# A minibinder against the ribonuclease P protein component

The binder covers a surface of the ribonuclease P protein component from a Chloroflexota bacterium that takes in β-strands, adjoining loops and parts of nearby helices. All structures and binding outcomes here come from computational prediction, and none from experiment.

Target sequence: MNQLTDKKLTRLRHSQDFSNVMKHGRHARGKILKVVACPNNLGYSRVGYSVNKATGCAVTRNQIKRRLRAIIRDYAIKPGLDIVAIPSRKASEASYKELEIDIKRSIDILQLEL

Starting design, a 92-residue minibinder: DDDDADGGVQIAVPVNDDIELSLGRRDGEWYLNVHPAGSAEPEPLAKLRVSRETARRLKRAFRAALALIEESGRLSEEQQQAFLDEVAAALQ

Predicted complex (target, then binder):
Amino acid sequence: MNQLTDKKLTRLRHSQDFSNVMKHGRHARGKILKVVACPNNLGYSRVGYSVNKATGCAVTRNQIKRRLRAIIRDYAIKPGLDIVAIPSRKASEASYKELEIDIKRSIDILQLEL
Amino acid sequence: DDDDADGGVQIAVPVNDDIELSLGRRDGEWYLNVHPAGSAEPEPLAKLRVSRETARRLKRAFRAALALIEESGRLSEEQQQAFLDEVAAALQ
Repeated sequence: MNQLTDKKLTRLRHSQDFSNVMKHGRHARGKILKVVACPNNLGYSRVGYSVNKATGCAVTRNQIKRRLRAIIRDYAIKPGLDIVAIPSRKASEASYKELEIDIKRSIDILQLEL
Repeated sequence: DDDDADGGVQIAVPVNDDIELSLGRRDGEWYLNVHPAGSAEPEPLAKLRVSRETARRLKRAFRAALALIEESGRLSEEQQQAFLDEVAAALQ
């Protein structure tokens, strides 16, 4: 990575990595979603999305993931973090603005931004 | 002081694989919440109104537990029990 301003967020994909974050991370609980963050030993950060099947059908769950990804993508996240965003069932009825507020507050309280 | 997190985001203690505790303030009242581990649902399994004095004791216990988690990654079984005993004592 040559450019100082290019933030690099990749997907957290493996169940073992999700489990590690949930077990060892710092937890921020919001009104409609929870964010958990754990240091990793990589030179970059990874973000995973865990949407319970009870939240809705596959289309709804994927929509929620897309909205969360779009919101989080705009942040300059510190390198070296594994992050899991976990929406509640209320997220399917939440406005984009409500998701933004919970995400911003979670990022602030966990101090995830550069 | 008690103007923390009214209706906001709060730090939770992941006690073990079964439960997580949080301490929140709403409408000037303090509440201890019990949630299933890993759940993002706002509705707790149990919600207990606590006095301001009890909330202060709980905050100290929470900070101690979080420091151990930061240091070791999680609470040992003995630390889990000690933390829960501290919480129970604060509720008396």

Each candidate applies its changes to the running best and is compared with it.

## G7E/G8A/V9M

G7E/G8A/V9M underperforms the starting design in silico. In a loop near the binder's N-terminus, two flexible glycines gain side chains and a valine becomes a longer methionine. Neither design can be placed reliably on the target, so contacts cannot explain the difference. The starting design stays.

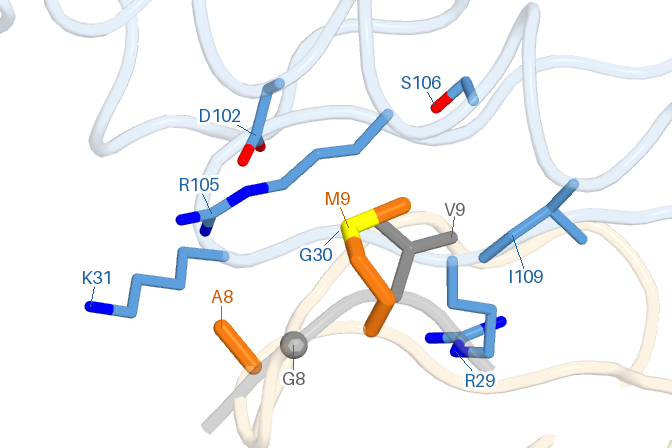
V9M and G8A near target Arg29, Lys31, Arg105 and Ile109, with old side chains in gray, new ones in orange and target residues in blue. Here and below, any dashes link polar atoms that lie close in one sampled model; the description keeps to bonds found in a majority of the models.

## V9Y/H35V/A40L

V9Y/H35V/A40L also underperforms in silico and is dropped. It enlarges two loop residues and replaces a histidine in the binder's third strand with valine. The binding arrangement remains uncertain, leaving no contacts to interpret.

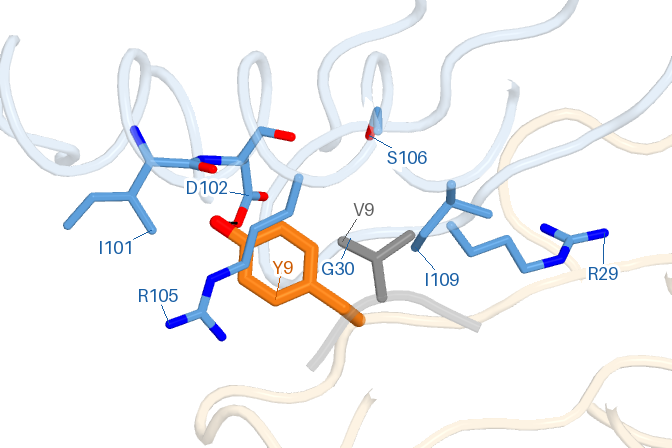
V9Y with target Arg29, Arg105, Ser106 and Ile109.

## I11E/E70Q

With I11E/E70Q, the candidate outperforms the starting design in silico by a wide margin and becomes the running best. The binder now has a defined position. Its Glu11, in the first strand, forms a salt bridge with target Arg26 and rests against target Ile109 and Leu110. Its Gln70, in the first helix, only grazes target Arg26 and Gln111.

Glutamate plausibly suits position 11 because its carbon stem can meet nonpolar neighbours while its tip pairs with arginine, as isoleucine cannot. Neither change is tested alone, so the credit stays with the pair.

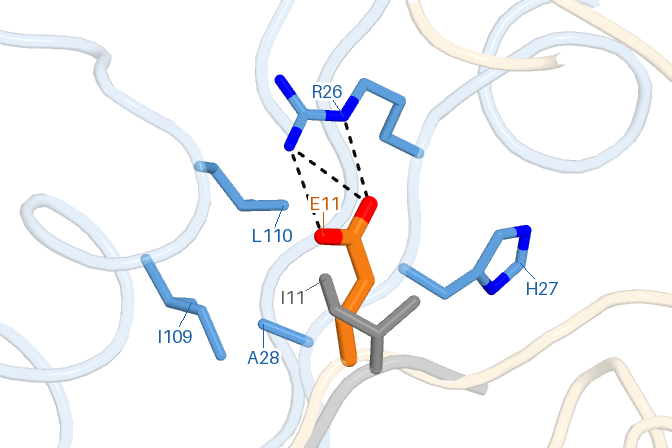
I11E with target Arg26, Ile109 and Leu110.

## E41V/E43R/G73K

E41V/E43R/G73K greatly underperforms the running best in silico and is discarded. Beforehand, binder loop residue Glu41 makes a backbone hydrogen bond to target Arg29, lies against target Ser88 and Arg89, and engages Arg89 through both a salt bridge and a hydrogen bond to its backbone. Binder Glu43 has no consistent partner, and binder Gly73 skims target His24 and Gly25.

The candidate has no dependable placement. Valine cannot supply glutamate's polar contacts, and added positive charge probably suits this basic surface poorly.

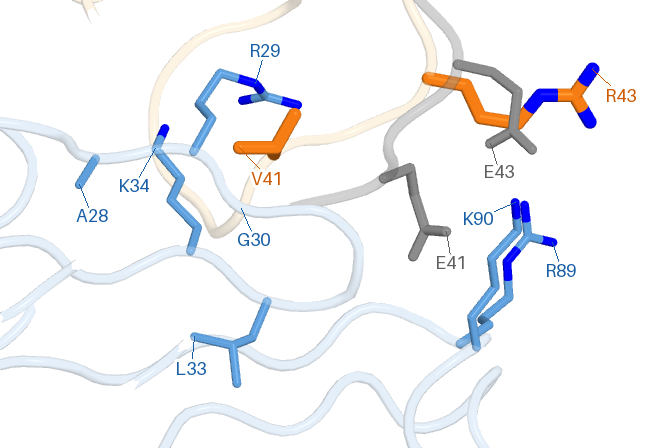
E41V and E43R laid onto the earlier design's pose, near target Arg29, Arg89 and Lys90.

## A37V/A40V/I69L

In silico, A37V/A40V/I69L underperforms, leaving the running best unchanged. In a binder loop, position 37 keeps its backbone hydrogen bond to target Lys34, while Val40 adds Lys34 to alanine's contacts with target Ile86 and Ser88. In the helix, binder Leu69 meets target Arg26 more fully than isoleucine does.

Binder Glu41, however, loses contact with target Ser88. Branched side chains may disturb the loop, though the contacts offer no firm explanation.

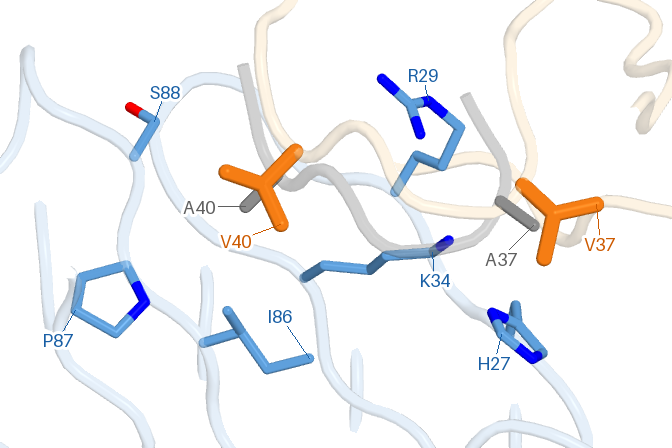
A40V and A37V with target Lys34, Ile86 and Ser88.

## G8I/V9D/H35F

G8I/V9D/H35F roughly matches the running best in silico and is not adopted. Binder Ile8 loses glycine's backbone pairing with target Lys31. Where binder Val9 sits against target Gly30, Arg105 and Ser106, aspartate only brushes Arg105 and Ile109. Binder Phe35 still leans on target Arg29, without histidine's hydrogen bond.

Elsewhere, binder Glu11 gains packing with target Arg26, binder Ala12 loses contact with target Arg29, and binder Glu20 loses its hydrogen bond to target His27. The contacts do not explain why these losses cost so little.

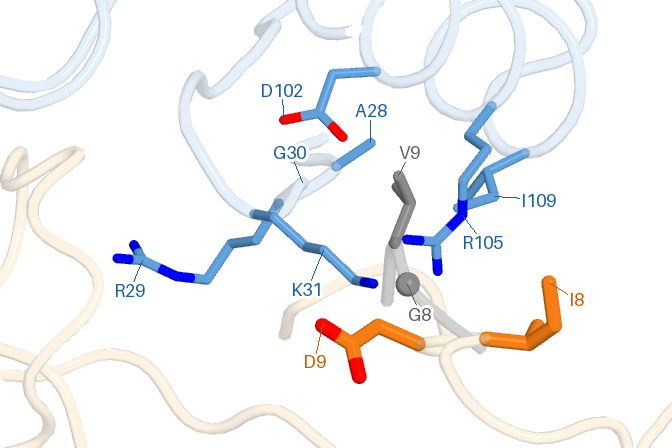
V9D and G8I with target Gly30, Lys31, Arg105 and Ile109.

## E20H/H35Y

E20H/H35Y underperforms heavily in silico and is set aside. In the running best, Glu20 of the binder's second strand forms salt bridges with target Arg29 and Lys34 and hydrogen-bonds to target His27. Binder His35 both touches and hydrogen-bonds to that same Arg29.

With both replaced, the binder's position becomes uncertain. A mostly neutral histidine is probably a poor substitute between two positive charges, and tyrosine may crowd the arginine.

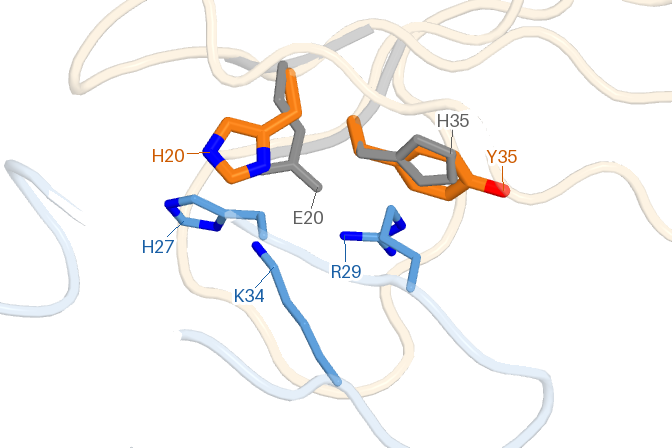
E20H and H35Y laid onto the earlier design's pose, beside target His27, Arg29 and Lys34.

## E20K/E43Q/Q70L

The candidate carrying E20K/E43Q/Q70L sharply underperforms in silico and is not kept. No reliable complex emerges. Binder Glu43 and Gln70 have little contact to lose, whereas lysine at position 20 reverses the charge facing target Arg29 and Lys34. Repulsion there is a likely contributor.

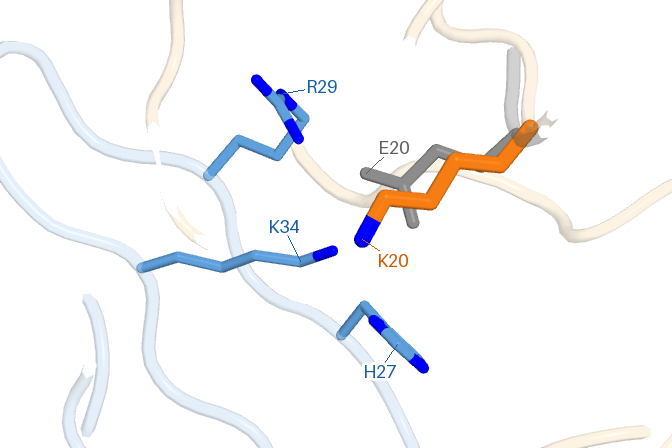
E20K laid onto the earlier design's pose, beside target His27, Arg29 and Lys34.

## A12Q/S39E/E41R

A12Q/S39E/E41R underperforms by a large margin in silico, so the running best stands. There, binder Ala12 pairs backbone to backbone with target His27 and touches target Arg29, which also hydrogen-bonds to the loop backbone at binder Ser39 and Glu41.

The candidate cannot be positioned with confidence. Larger residues at 12 and 39 may crowd Arg29, and binder Arg41 would put a like charge beside target Arg89.

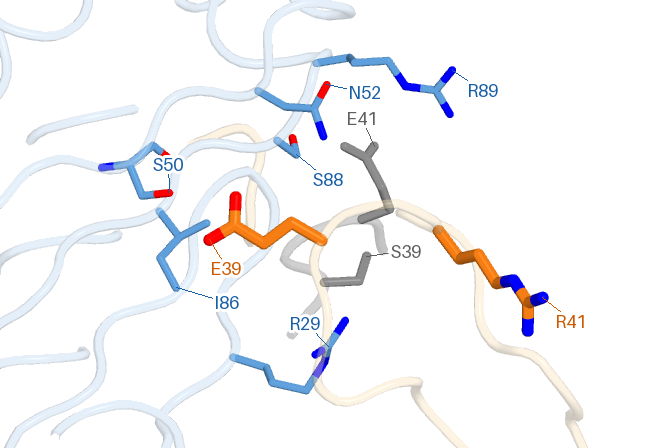
E41R and S39E laid onto the earlier design's pose, near target Arg29, Ser88 and Arg89.

## P14A/R26E/I69L

P14A/R26E/I69L strongly outperforms the running best in silico, and all three changes carry forward. Binder Ala14 keeps proline's contact with target His27, and binder Leu69 settles against target Arg26, which isoleucine scarcely reaches. The binder's own position 26, in the second strand, has no regular partner before or after.

New contacts join binder Asp17 to target Lys23 and binder Ala40 to target Pro87, and binder Leu75 pairs backbones with target His24. Binder Ala12 and Pro42 lose their packing with target Arg29 and Lys90, respectively. R26E may improve overall charge complementarity, but no change is isolated, and I69L also appears in an earlier losing candidate.

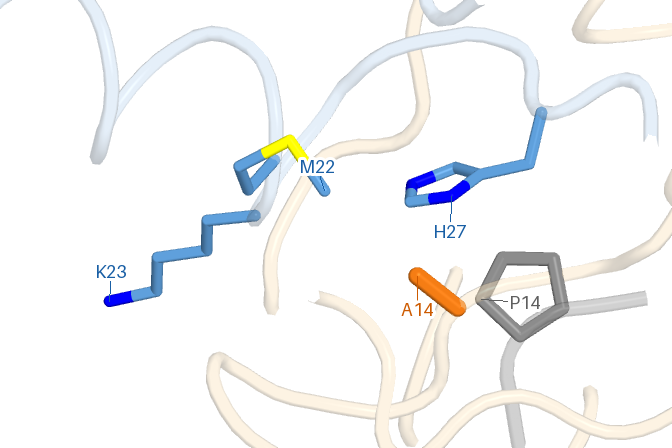
P14A with target Met22, Lys23 and His27.

## L69E/Q70M

In silico, L69E/Q70M underperforms severely and is dropped. Both new helix residues lie against target Arg26. Binder Glu11, Pro42 and Arg74 gain contacts with target Ile109, Lys90 and His24, respectively, while binder Ala14, Asp17 and Ala40 lose theirs with target His27, Lys23 and Pro87.

Binder Glu69 forms no salt bridge despite the neighbouring arginine. Giving up leucine's nonpolar surface may therefore go uncompensated.

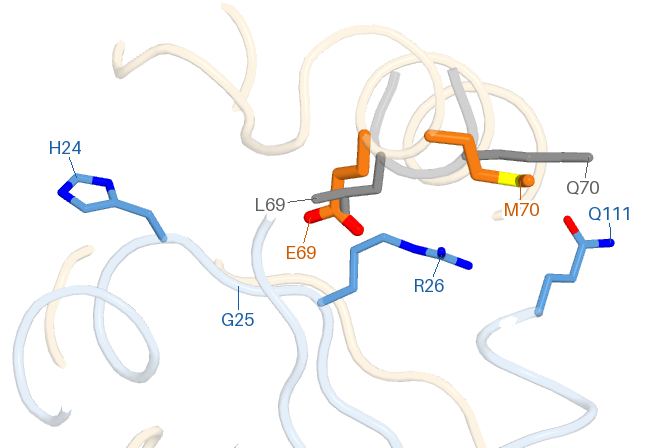
Q70M and L69E with target His24, Arg26 and Gln111.

## Q10M/A14P/S22A

Q10M/A14P/S22A outperforms in silico and takes over as the running best. Binder Met10 retains glutamine's backbone pairing with target Arg29, and the restored Pro14 touches target His27 as alanine does. In the second strand, binder Ala22 just reaches Arg29, where serine has no lasting contact.

The binder shifts, its Glu26 forming a salt bridge with target Lys31, its Ala12 regaining contact with target Arg29, and its His35 hydrogen-bonding to that arginine. Binder Glu11, Asp17 and Glu20 give up contacts with target Leu110, Lys23 and His27, respectively. The benefit may come from this reseating, since the changed side chains add little directly.

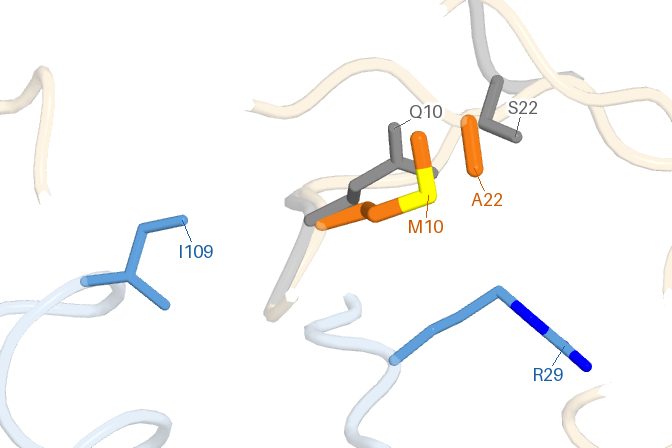
Q10M and S22A with target Arg29 and Ile109.

## G8P/E41G/S72N

G8P/E41G/S72N greatly underperforms in silico and is rejected. Beforehand, binder Gly8 lightly touches target Arg29 and Lys31, and binder Ser72 grazes target His24. Afterwards, the complex is poorly defined. Removing the Glu41 side chain, which reaches target Ser88 and Arg89, is a plausible cause, though proline may also distort the N-terminal loop.

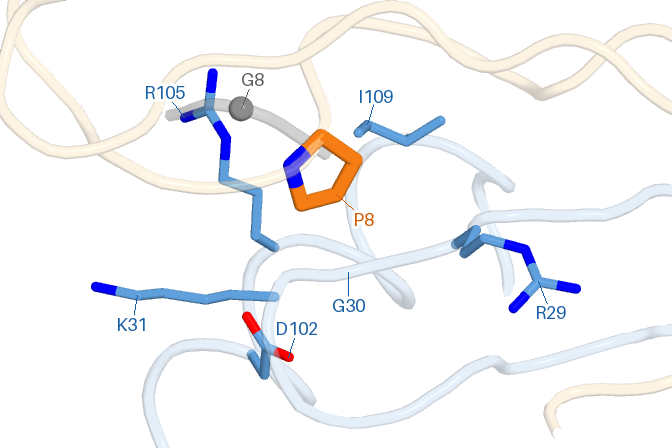
G8P with target Arg29, Gly30, Lys31 and Arg105.

## E11Q/E26D/A40D

With E11Q/E26D/A40D, the design underperforms steeply in silico, and the running best holds. No trustworthy placement remains. Neutral glutamine cannot keep binder Glu11's salt bridge to target Arg26, and the shorter binder Asp26 may fall short of target Lys31. Binder Asp40 puts a charge where alanine meets nonpolar target Ile86. Any of these could contribute.

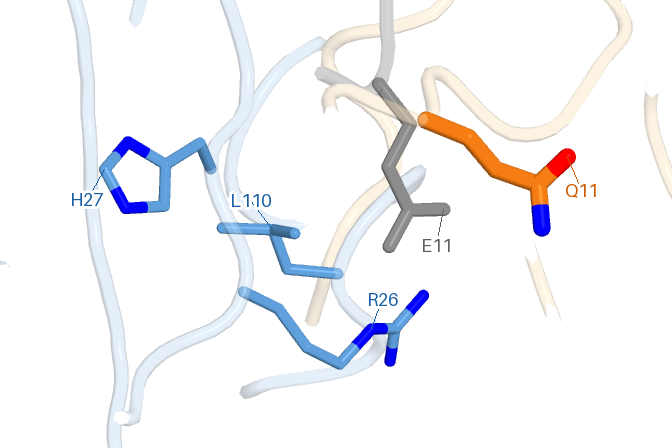
E11Q laid onto the earlier design's pose, beside target Arg26, His27 and Leu110.

## P14Y/S39W

P14Y/S39W underperforms by a wide margin in silico and is discarded. In the running best, binder Pro14 rests on target His27 and the backbone of binder Ser39 bonds to target Arg29. With large aromatic rings at both sites, the binder has no clear position, suggesting too little room at one or both.

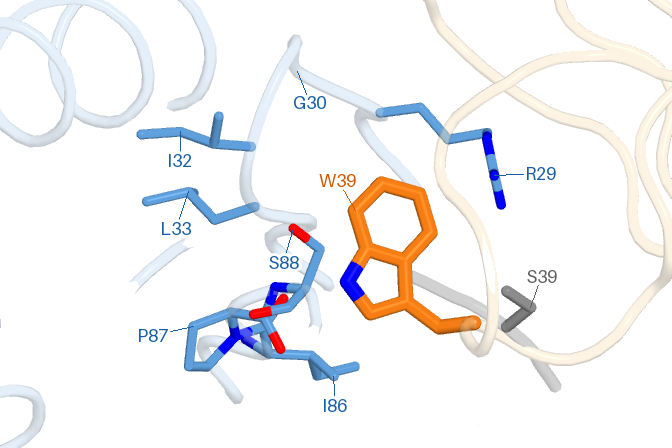
S39W with target Arg29, Ile86, Pro87 and Ser88.

## H35F/E41D/E71G

H35F/E41D/E71G heavily underperforms in silico and is not carried forward. Binder Phe35 keeps contact with target Arg29 but loses the hydrogen bond. Binder Asp41 retains its backbone bond to Arg29 yet no longer reaches target Ser88 or Arg89, although binder Ala40 now meets Ser88. In the helix, binder Gly71 loses a faint contact with target His24, and binder Leu69 and Gln70 lose their backbone bonds to it.

H35F is tolerated in an earlier combination, so the shorter acid or a glycine-loosened helix seems a likelier cause.

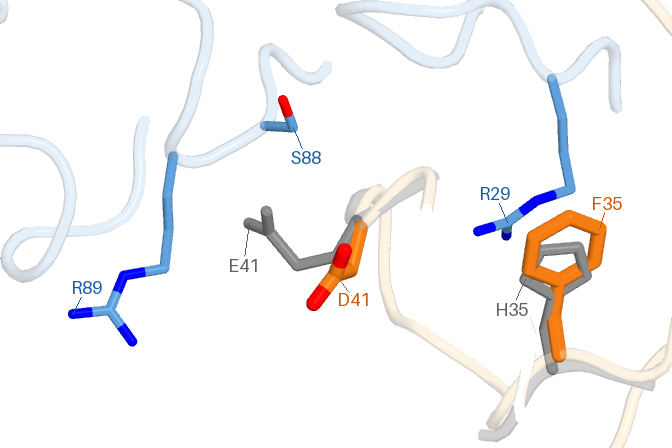
E41D and H35F with target Arg29, Ser88 and Arg89.

## V9A/H35N/L69A

In silico, V9A/H35N/L69A sharply underperforms and is dropped. It shrinks binder Val9, which lies against target Arg105 and Ile109, binder His35, which engages target Arg29, and binder Leu69, whose backbone bonds to target His24. The binder's placement becomes unreliable, perhaps because packing is lost in several places at once.

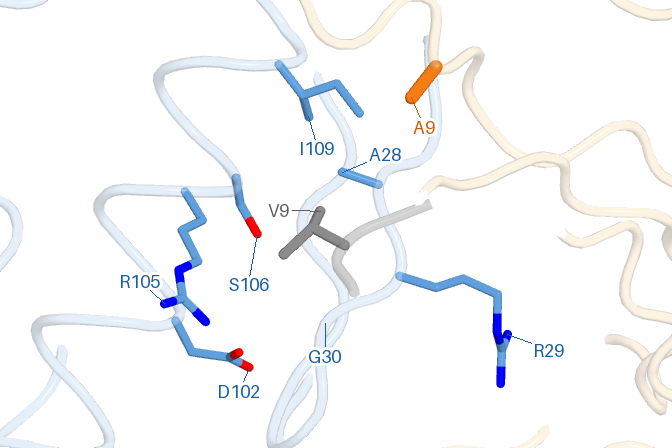
V9A laid onto the earlier design's pose, near target Arg105, Ser106 and Ile109.

## The overall best and what the predictions favor

The overall best is the candidate made by Q10M/A14P/S22A. It differs from the start by Q10M/I11E/S22A/R26E/I69L/E70Q, far outperforms it in silico, and has a confidently predicted interface.

Final sequence: DDDDADGGVMEAVPVNDDIELALGREDGEWYLNVHPAGSAEPEPLAKLRVSRETARRLKRAFRAALALLQESGRLSEEQQQAFLDEVAAALQ

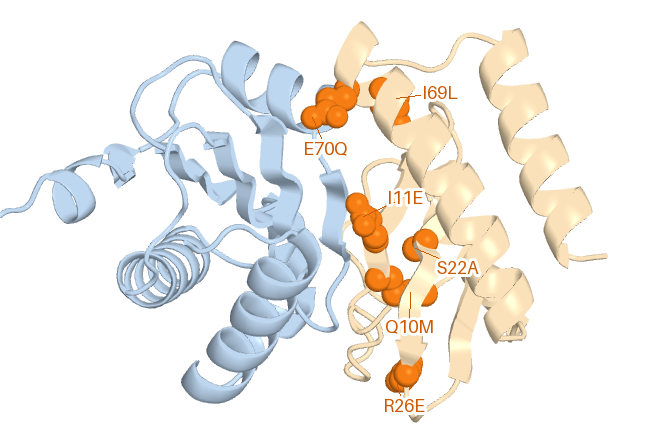
The whole final complex, with the target in pale blue, the binder in pale orange and side chains that differ from the start as orange spheres.

The predictions favor a binder strand whose backbone, at positions 10 and 12, pairs with target Arg29 and His27, supported by well-placed glutamates. Binder Glu11 faces target Arg26, binder Glu20 bridges target Arg29 and Lys34, and binder Glu26 meets target Lys31. Binder Glu41 reaches target Ser88 and Arg89, and every candidate replacing it fares far worse, even with aspartate, though always alongside other changes. Binder Glu43 adds a salt bridge to target Lys90 in the final model.

Around these acids, the predictions favor compact residues: alanine at 12 and 40, proline or alanine at 14, and serine at 39. Valine at 9 and histidine at 35 supply further contact, although one candidate replaces both at little cost. The helix end carrying Leu69 and Gln70, together with Gly73, offers backbone hydrogen bonds to target His24.

The predictions disfavor neutral or positive replacements for the glutamates at 11, 20 and 41, bulky rings at 14 and 39 together, and candidates with an acid at 40 or 69. Negative charge appears most useful where the side chain has the position and length to reach a partner.